Researcher: The target is a bacterial T9SS type A sorting domain-containing protein, with this sequence: MPGTDLDQIRIVPNPYHIRAQDLQYGRDAASANRITFFNLPPKCTIKIFTERGDLVKTIEHTDNSGDESWNSLTDARQTIVSGLYIAYFETPEGESVYKKFIVIR

The starting minibinder is: SRERLARMISRLIRLILASEELDPAERTVGLHMARNIKDPKKELKRNKYRINQLERRYRKRGVSENSPEFKQLKRIRKEYEEVKKKVEEAMRQ

Structure prediction before any mutation:
């Protein structure tokens, strides 16, 4: 169910562990590399930045759901590195919020 | 000129960012976005909502309209209206 309060957006898992998803018997890399955004408005733009302000990914959320996922690859199809990241969410009406998350490789 | 308009919009963004309660990383991201004004109308729409959000936060917390914070917000809103007029004039050219 889509959210109506941007402050309720959650990023899961946090911290996000890239290498901790190596499981004994399965190929869980695809599921282990997903970061999920919950309580999203029906439509929004998601921009992921490094702590230094470098944009690494833009996601257009348009499916009217409250959920979106990301495989942790940049727009250049490279795996993100360890660090603090800022997720910026903006509605078509111009409402916005910053959310932070931590990546551990 | 387009460059002057971009500078006016960037200054407005920086005034808004200074009034928002942002941590250093969020401020860095906001300032980075302010350096590359690609669509003045979209930036003004963004700025309008941010100004309105600041006012709603101040009113919810009971910040006095005579406070330095609220006086600065009124100044920012006045500057927003000036910049908006300049953008509208430029779009008619």
């Amino acid at each position: 169910m889509p959210g109506t309060d941007l402050d309720q957006i959650r990023i899961v898992p946090n911290p996000y562990h890239i290498r901790a998803q190596d499981l004994q018997y399965g190929r869980d890399a695809a599921s282990a590399n997903r970061i999920t955004f919950f309580n999203l408005p029906p439509k929004c733009t998601i921009k992921i930045f490094t702590e230094r302000g470098d944009l690494v990914k833009t996601i257009e959320h348009t499916d009217n759901s409250g959920d979106e996922s990301w495989n942790s690859l940049t727009d250049a199809r490279q795996t993100i590195v360890s660090g603090l990241y800022i997720a910026y969410f903006e509605t078509p009406e111009g409402e916005s919020v910053y959310k932070k998350f931590i990546v551990i490789r | 000129s387009r460059e002057r308009l971009a500078r006016m919009i960037s200054r407005l963004i920086r005034l808004i960012l200074a009034s928002e309660e942002l941590d250093p990383a969020e401020r860095t991201v906001g300032l980075h976005m302010a350096r590359n004004i690609k669509d003045p109308k979209k930036e003004l729409k963004r700025n309008k909502y941010r100004i309105n959000q600041l006012e709603r936060r101040y009113r919810k917390r009971g910040v006095s309209e005579n406070s330095p914070e609220f006086k600065q917000l009124k100044r920012i809103r006045k500057e927003y209206e000036e910049v908006k007029k300049k953008v509208e004039e430029a779009m008619r050219q």

Modeller: All structures and binding outcomes here are computed rather than measured, and may be mistaken.

Researcher: The first mutant combines T28R and K42R. Binder T28, in helix 2, rests against target R52, while binder K42, in helix 3, only grazes target E90. Does the pair strengthen the binder's hold?

Modeller: No, predicted binding stays roughly where it was, so the starting design remains the running best. R28 hydrogen-bonds to the backbone of target E51. R42 forms a salt bridge with target E90 and hydrogen-bonds to the backbone of T91 and P92. Binder M33 loses contact with target Y98, which may offset these additions.

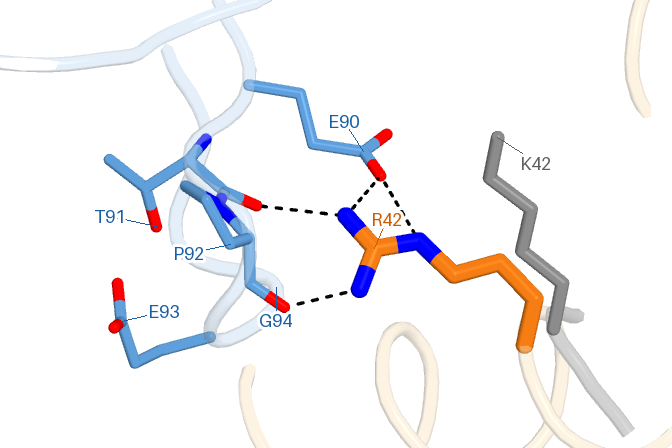
K42R beside target E90, T91 and P92, with the old side chain gray, the new one orange and target residues blue. In every panel, a dashed line is a polar contact in that particular model; the text follows the consensus of the predictions, so the two can differ.

Researcher: Next, K42R comes with M33F. Binder M33, in helix 2, touches target F49, Y88 and Y98. Would swapping the running best for this mutant improve binding?

Modeller: Yes, a predicted improvement, and both changes carry forward. F33 lies against target K47 and Y88, and R42 salt-bridges to target E90. Binder H32 also trades its packing against target G53 for F49. A rigid ring may suit these target strands better than flexible methionine, but neither change can be credited alone.

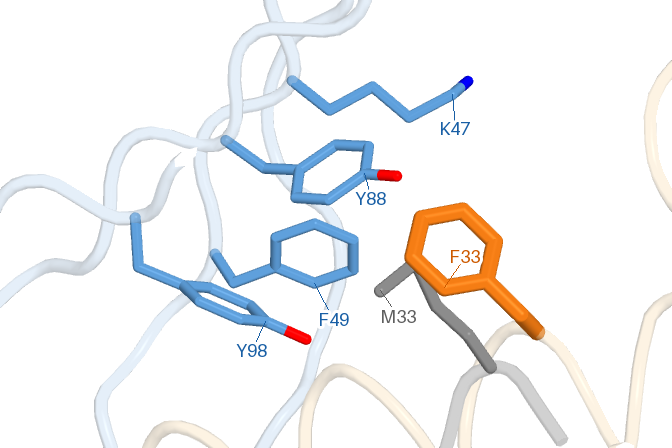
M33F with target K47, F49, Y88 and Y98.

Researcher: Binder V29, in helix 2, nestles among target F49, I86 and Y98. Should V29L be considered a gain-of-binding mutant?

Modeller: No, it is predicted to lose a great deal of binding, and valine stays. The binder cannot be placed reliably, so there are no new contacts to describe. Leucine is also hydrophobic but reaches farther, which suggests the space is too tight for it.

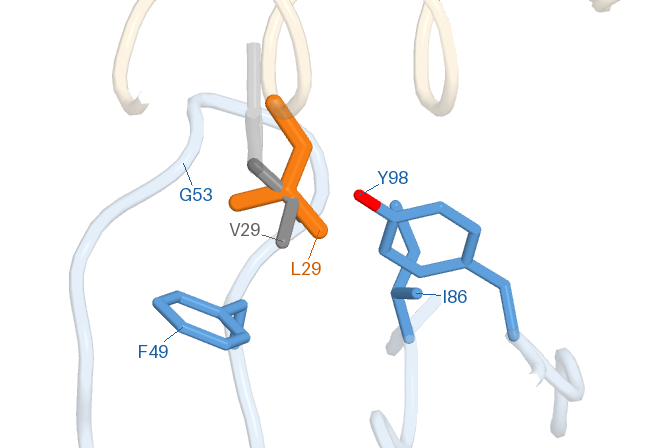
V29L among target F49, I86 and Y98.

Researcher: Binder A25, in helix 2, touches target I86, and binder F33 meets target K47 and Y88. What is the binding consequence of A25I with F33E?

Modeller: Greatly reduced binding is predicted, with no dependable bound arrangement, so neither is kept. Isoleucine might crowd target I86, or glutamate might put a charge where an aromatic surface favors a nonpolar partner. The pair leaves the cause open.

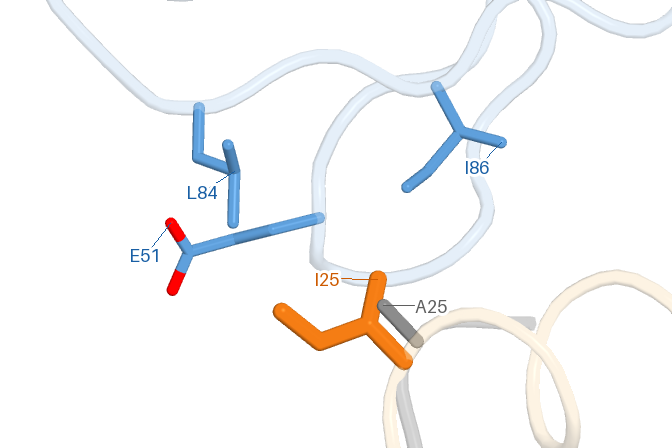
A25I near target E51, L84 and I86.

Researcher: Binder Y49, in helix 3, lies along target G94 and E95. Does Y49R, together with A25S at the contact with target I86, raise, lower or preserve binding?

Modeller: It lowers predicted binding sharply, and both are dropped. No trustworthy complex emerges. Losing a flat ring over the target's glycine could matter, as could placing a hydroxyl beside its hydrophobic isoleucine.

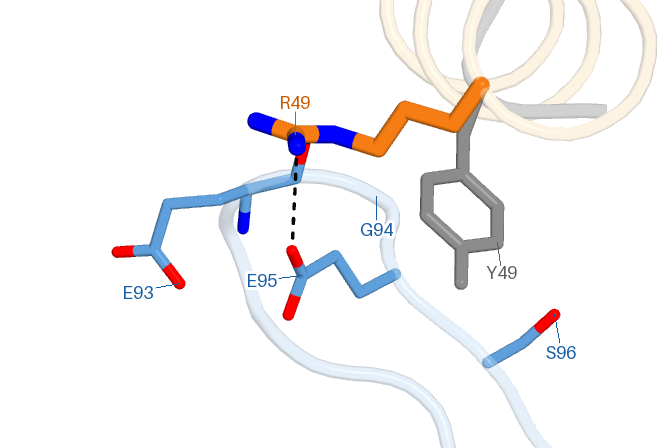
Y49R alongside target E93, G94, E95 and S96.

Researcher: Binder H32, in helix 2, touches target F49 and L55, whereas binder M91, in helix 4, has no lasting target contact. Does H32Y with M91L strengthen the hold?

Modeller: Yes, modelled binding strengthens, and this becomes the running best. Y32 meets the same target residues, and L91 stays out of steady contact. The larger ring may cover that hydrophobic patch better, or leucine may help the binder's fold, but the contacts don't settle it.

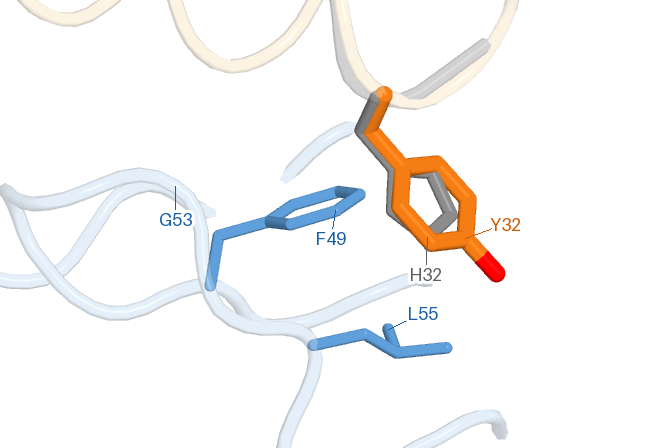
H32Y with target F49, G53 and L55.

Researcher: Binder R46, in helix 3, hydrogen-bonds to target Y88 and forms a salt bridge with E90. Would adopting R46F improve on the running best?

Modeller: No, a large predicted setback, so arginine stays. F46 rests against target E90, G94 and E95, but can make neither polar interaction, and binder E26 loses contact with target K100. Covering a carboxylate with a nonpolar ring while removing its charge partner is probably costly.

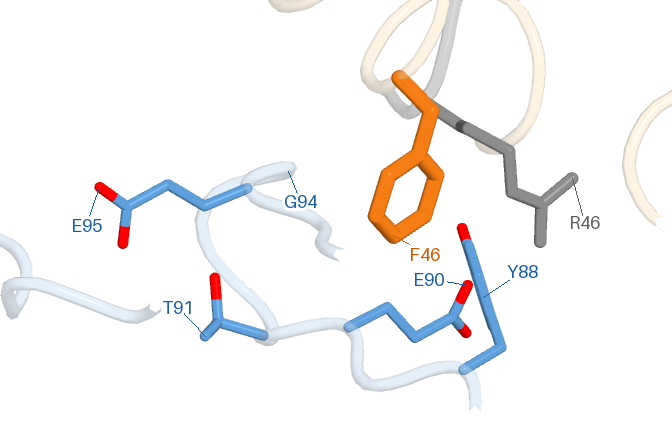
R46F near target Y88, E90, G94 and E95.

Researcher: F33Q alone replaces the binder's ring against target K47 and Y88. Does it count as a gain of binding?

Modeller: No, it is expected to lose binding, and phenylalanine is retained. Q33 hydrogen-bonds to target Y88, but the ring's packing disappears, as does binder E26's contact with target K100. The hydrogen bond apparently cannot repay the lost nonpolar contact.

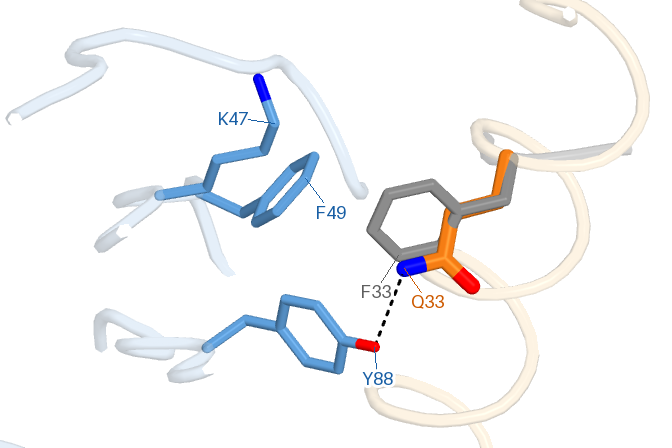
F33Q beside target K47, F49 and Y88.

Researcher: A25K replaces the binder's alanine against target I86. How would you summarise its effect?

Modeller: Essentially unaltered binding is predicted, so the running best stands. K25 touches target E51 and L84 instead, while binder Y49 and R50 gain hydrogen bonds to target E95 and Y88, respectively. A flexible chain seems able to find room here, so size alone is unlikely to explain the earlier mutants involving this position.

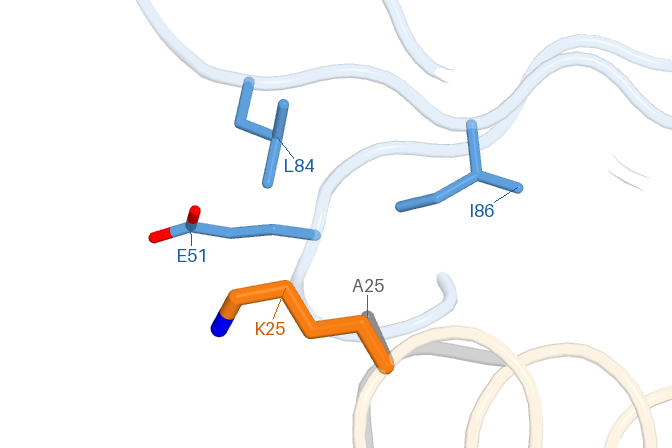
A25K with target E51, L84 and I86.

Researcher: In helix 2, binder E26 leans on target Y98 and K100, and binder V29 on target F49, I86 and Y98. Does E26Q with V29I raise, lower or preserve binding?

Modeller: It lowers computed binding, and neither carries forward. I29 keeps valine's partners, while Q26 retains target Y98 but loses K100. Removing a negative charge near that lysine may hurt, or isoleucine's extra carbon may strain a snug fit.

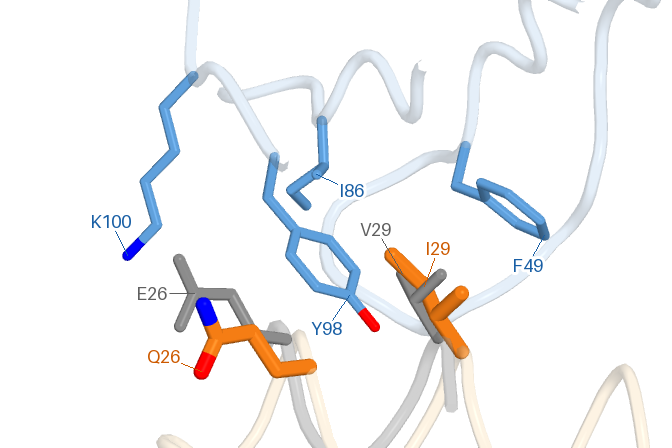
V29I and E26Q with target F49, I86, Y98 and K100.

Researcher: Now V29F accompanies Y49R, replacing the valine among target F49, I86 and Y98 and the tyrosine over target G94 and E95. Does the binder hold on more strongly?

Modeller: No, predicted binding gets far weaker, and the mutant is set aside. Its position on the target is uncertain. Phenylalanine plausibly overfills the valine's space, but Y49R also appeared in another heavy loss and could contribute.

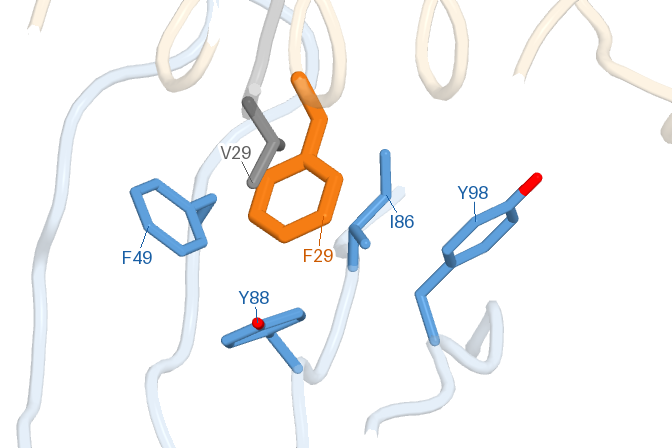
V29F among target F49, I86, Y88 and Y98.

Researcher: Y49N alone changes that binder tyrosine over target G94 and E95. Would it be an improvement on the running best?

Modeller: No, a predicted setback, so tyrosine stays. N49 still touches both residues and adds a hydrogen bond to the backbone of target E93. Glycine leaves the target's backbone accessible, and a broad ring probably covers it better than a small amide.

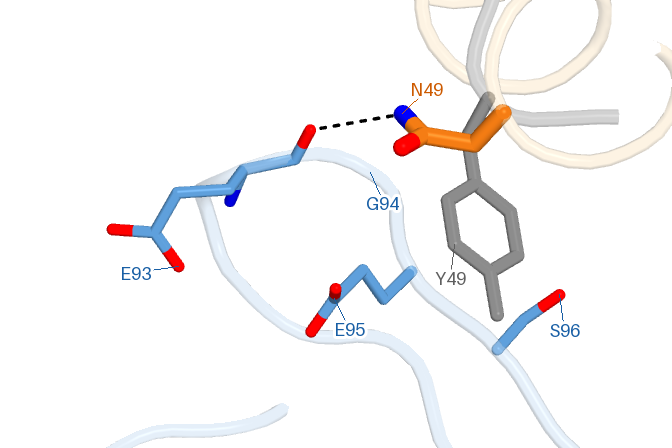
Y49N beside target E93, G94, E95 and S96.

Researcher: In helix 3, binder K45 touches target E93, and binder R46 bonds with target Y88 and E90. Is K45L with R46H a gain-of-binding mutant?

Modeller: No, it loses binding in the prediction and is not kept. L45 touches target E93 and G94. H46 hydrogen-bonds to target Y88 and S96 and contacts E90, but the salt bridge is gone. Leucine is neutral and histidine mostly so, and the lost positive charge may matter beside these glutamates.

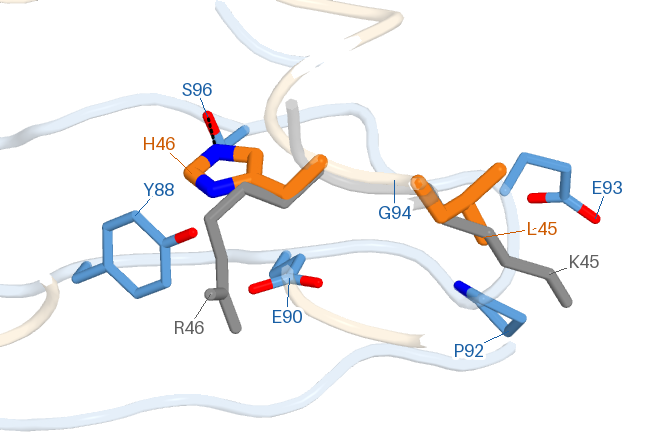
R46H and K45L with target Y88, E90, E93, G94 and S96.

Researcher: Binder L22, in a loop, just brushes target Y98, while binder V29 sits against target F49, I86 and Y98. What follows from L22M with V29N?

Modeller: Much reduced binding is expected, and both are discarded. There is no credible placement to inspect. Asparagine is near valine's size but polar, so a mismatch with the hydrophobic patch seems likely, although L22M cannot be excluded.

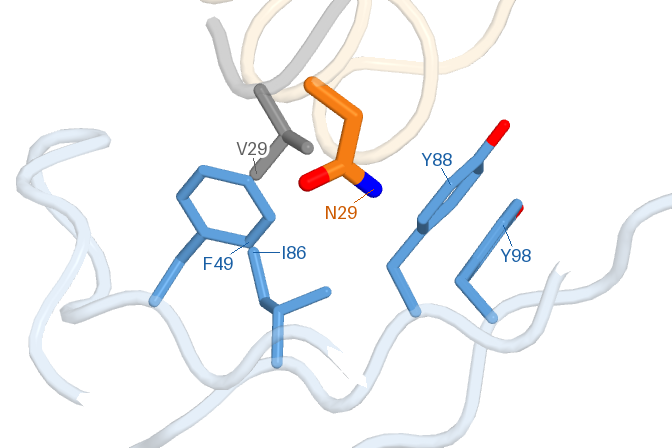
V29N near target F49, I86, Y88 and Y98.

Researcher: T28R now comes alone, replacing the binder threonine against target R52. Does it raise, lower or preserve binding?

Modeller: It raises predicted binding and joins the running best. R28 keeps the contact with target R52 and hydrogen-bonds to the backbone of E51, so its reach may help secure that loop. The same bond appeared without a net gain when T28R accompanied K42R in the starting design, suggesting that the benefit depends on the surrounding sequence.

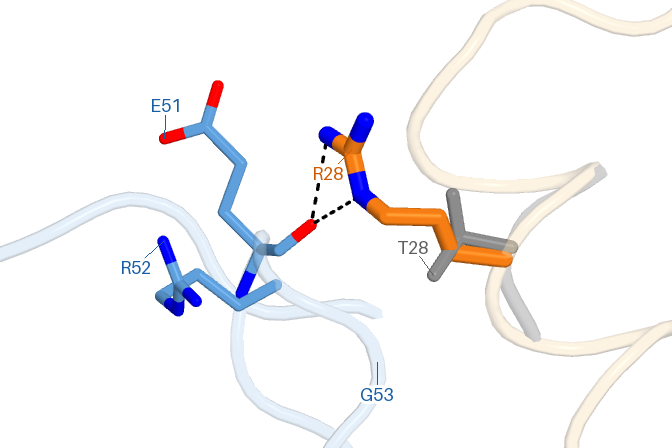
T28R beside target E51, R52 and G53.

Researcher: Binder Y32 touches target F49 and L55, and binder L54, in helix 3, makes no persistent target contact. Does Y32H with L54I strengthen the hold?

Modeller: No, modelled binding stays about level, and the running best is unchanged. H32 keeps both partners, I54 remains unengaged, and binder R50 gains a hydrogen bond to target Y88. Either ring appears workable, which cautions against crediting tyrosine alone for the earlier gain.

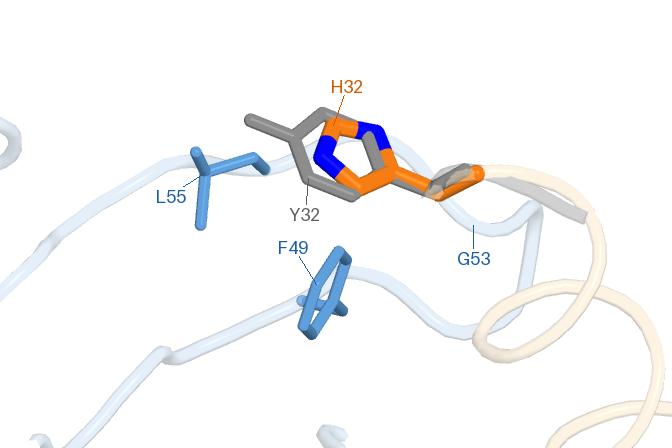
Y32H with target F49, G53 and L55.

Researcher: Binder R56, also in helix 3, has no regular partner on the target. Would switching to R56K improve binding?

Modeller: No, it is predicted to be a lateral move, and arginine stays. K56 finds no steady partner either. Keeping the charge at a position outside the interface probably alters little.

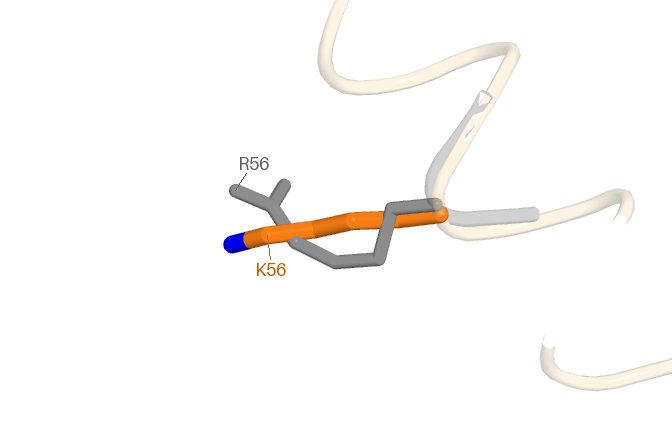
R56K, with no target residue close enough to be drawn.

Researcher: Binder R42 and R46 both salt-bridge to target E90, and R46 also hydrogen-bonds to target Y88. Should R42K with R46K be considered a gain?

Modeller: No, the computed effect is neutral, so the arginines remain. Both lysines keep their salt bridges, and K46 still bonds to target Y88 while also touching G94. Positive charge seems to matter more here than which side chain supplies it.

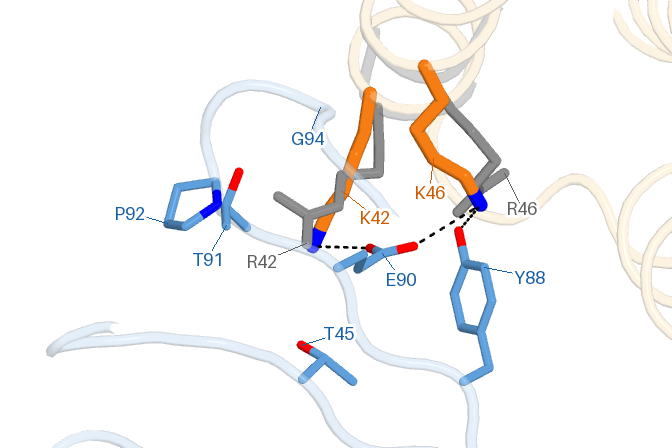
R42K and R46K around target Y88, E90 and G94.

Researcher: Y32V with R46M replaces the binder's ring against target F49 and L55 and its arginine bonded to target Y88 and E90. What is the consequence for binding?

Modeller: Strongly reduced binding is predicted, and neither is adopted. V32 reaches only target F49, and M46 touches target E90 and G94 without the polar bonds. The binder shifts, bringing its Q53 to target E95 and S96, while its E26, R28 and K45 lose their packing against target K100, R52 and E93, respectively. Charge loss fits the other results at position 46, though the smaller residue at 32 may contribute.

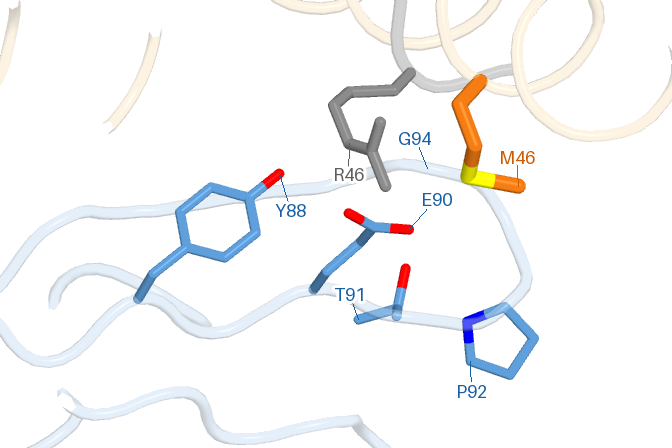
R46M near target Y88, E90 and G94.

Researcher: Which design is best overall?

Modeller: The one carrying T28R, H32Y, M33F, K42R and M91L. It is predicted to bind far better than the start, with a confidently modelled interface. Its sequence is: SRERLARMISRLIRLILASEELDPAERRVGLYFARNIKDPKRELKRNKYRINQLERRYRKRGVSENSPEFKQLKRIRKEYEEVKKKVEEALRQ

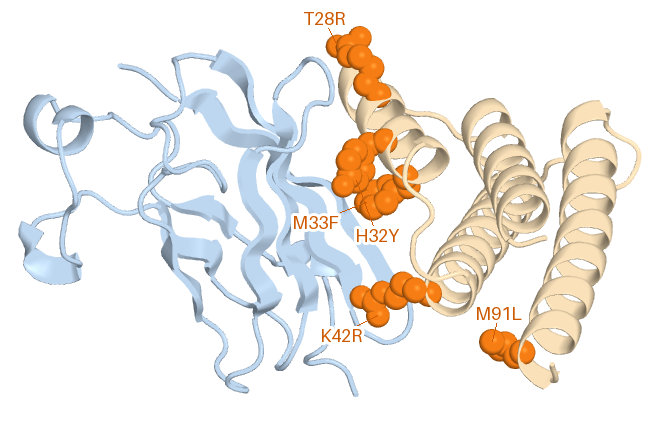
The whole final complex, with the target pale blue, the binder pale orange and side chains that differ from the start as orange spheres.

Researcher: What does this target want from a binder?

Modeller: The predictions favor a close hydrophobic fit from binder helix 2. Valine at 29 suits target F49, I86 and Y98, and phenylalanine at 33 suits target K47 and Y88. At 32, tyrosine or histidine can cover target F49 and L55. Around this patch, arginine at 28 reaches the backbone of target E51, and position 25 accepts alanine or lysine. Binder D23 and E26 meet target K100, though their individual value is untested.

From helix 3, the predictions favor arginine or lysine at 42 and 46 facing target E90, with 46 also bonding to target Y88, and tyrosine at 49 lying over target G94, E95 and S96.

They argue against larger or polar residues at binder position 29, removing the charge at 46, and trading the rings at 33 or 49 for polar side chains, even when the replacement gains a hydrogen bond.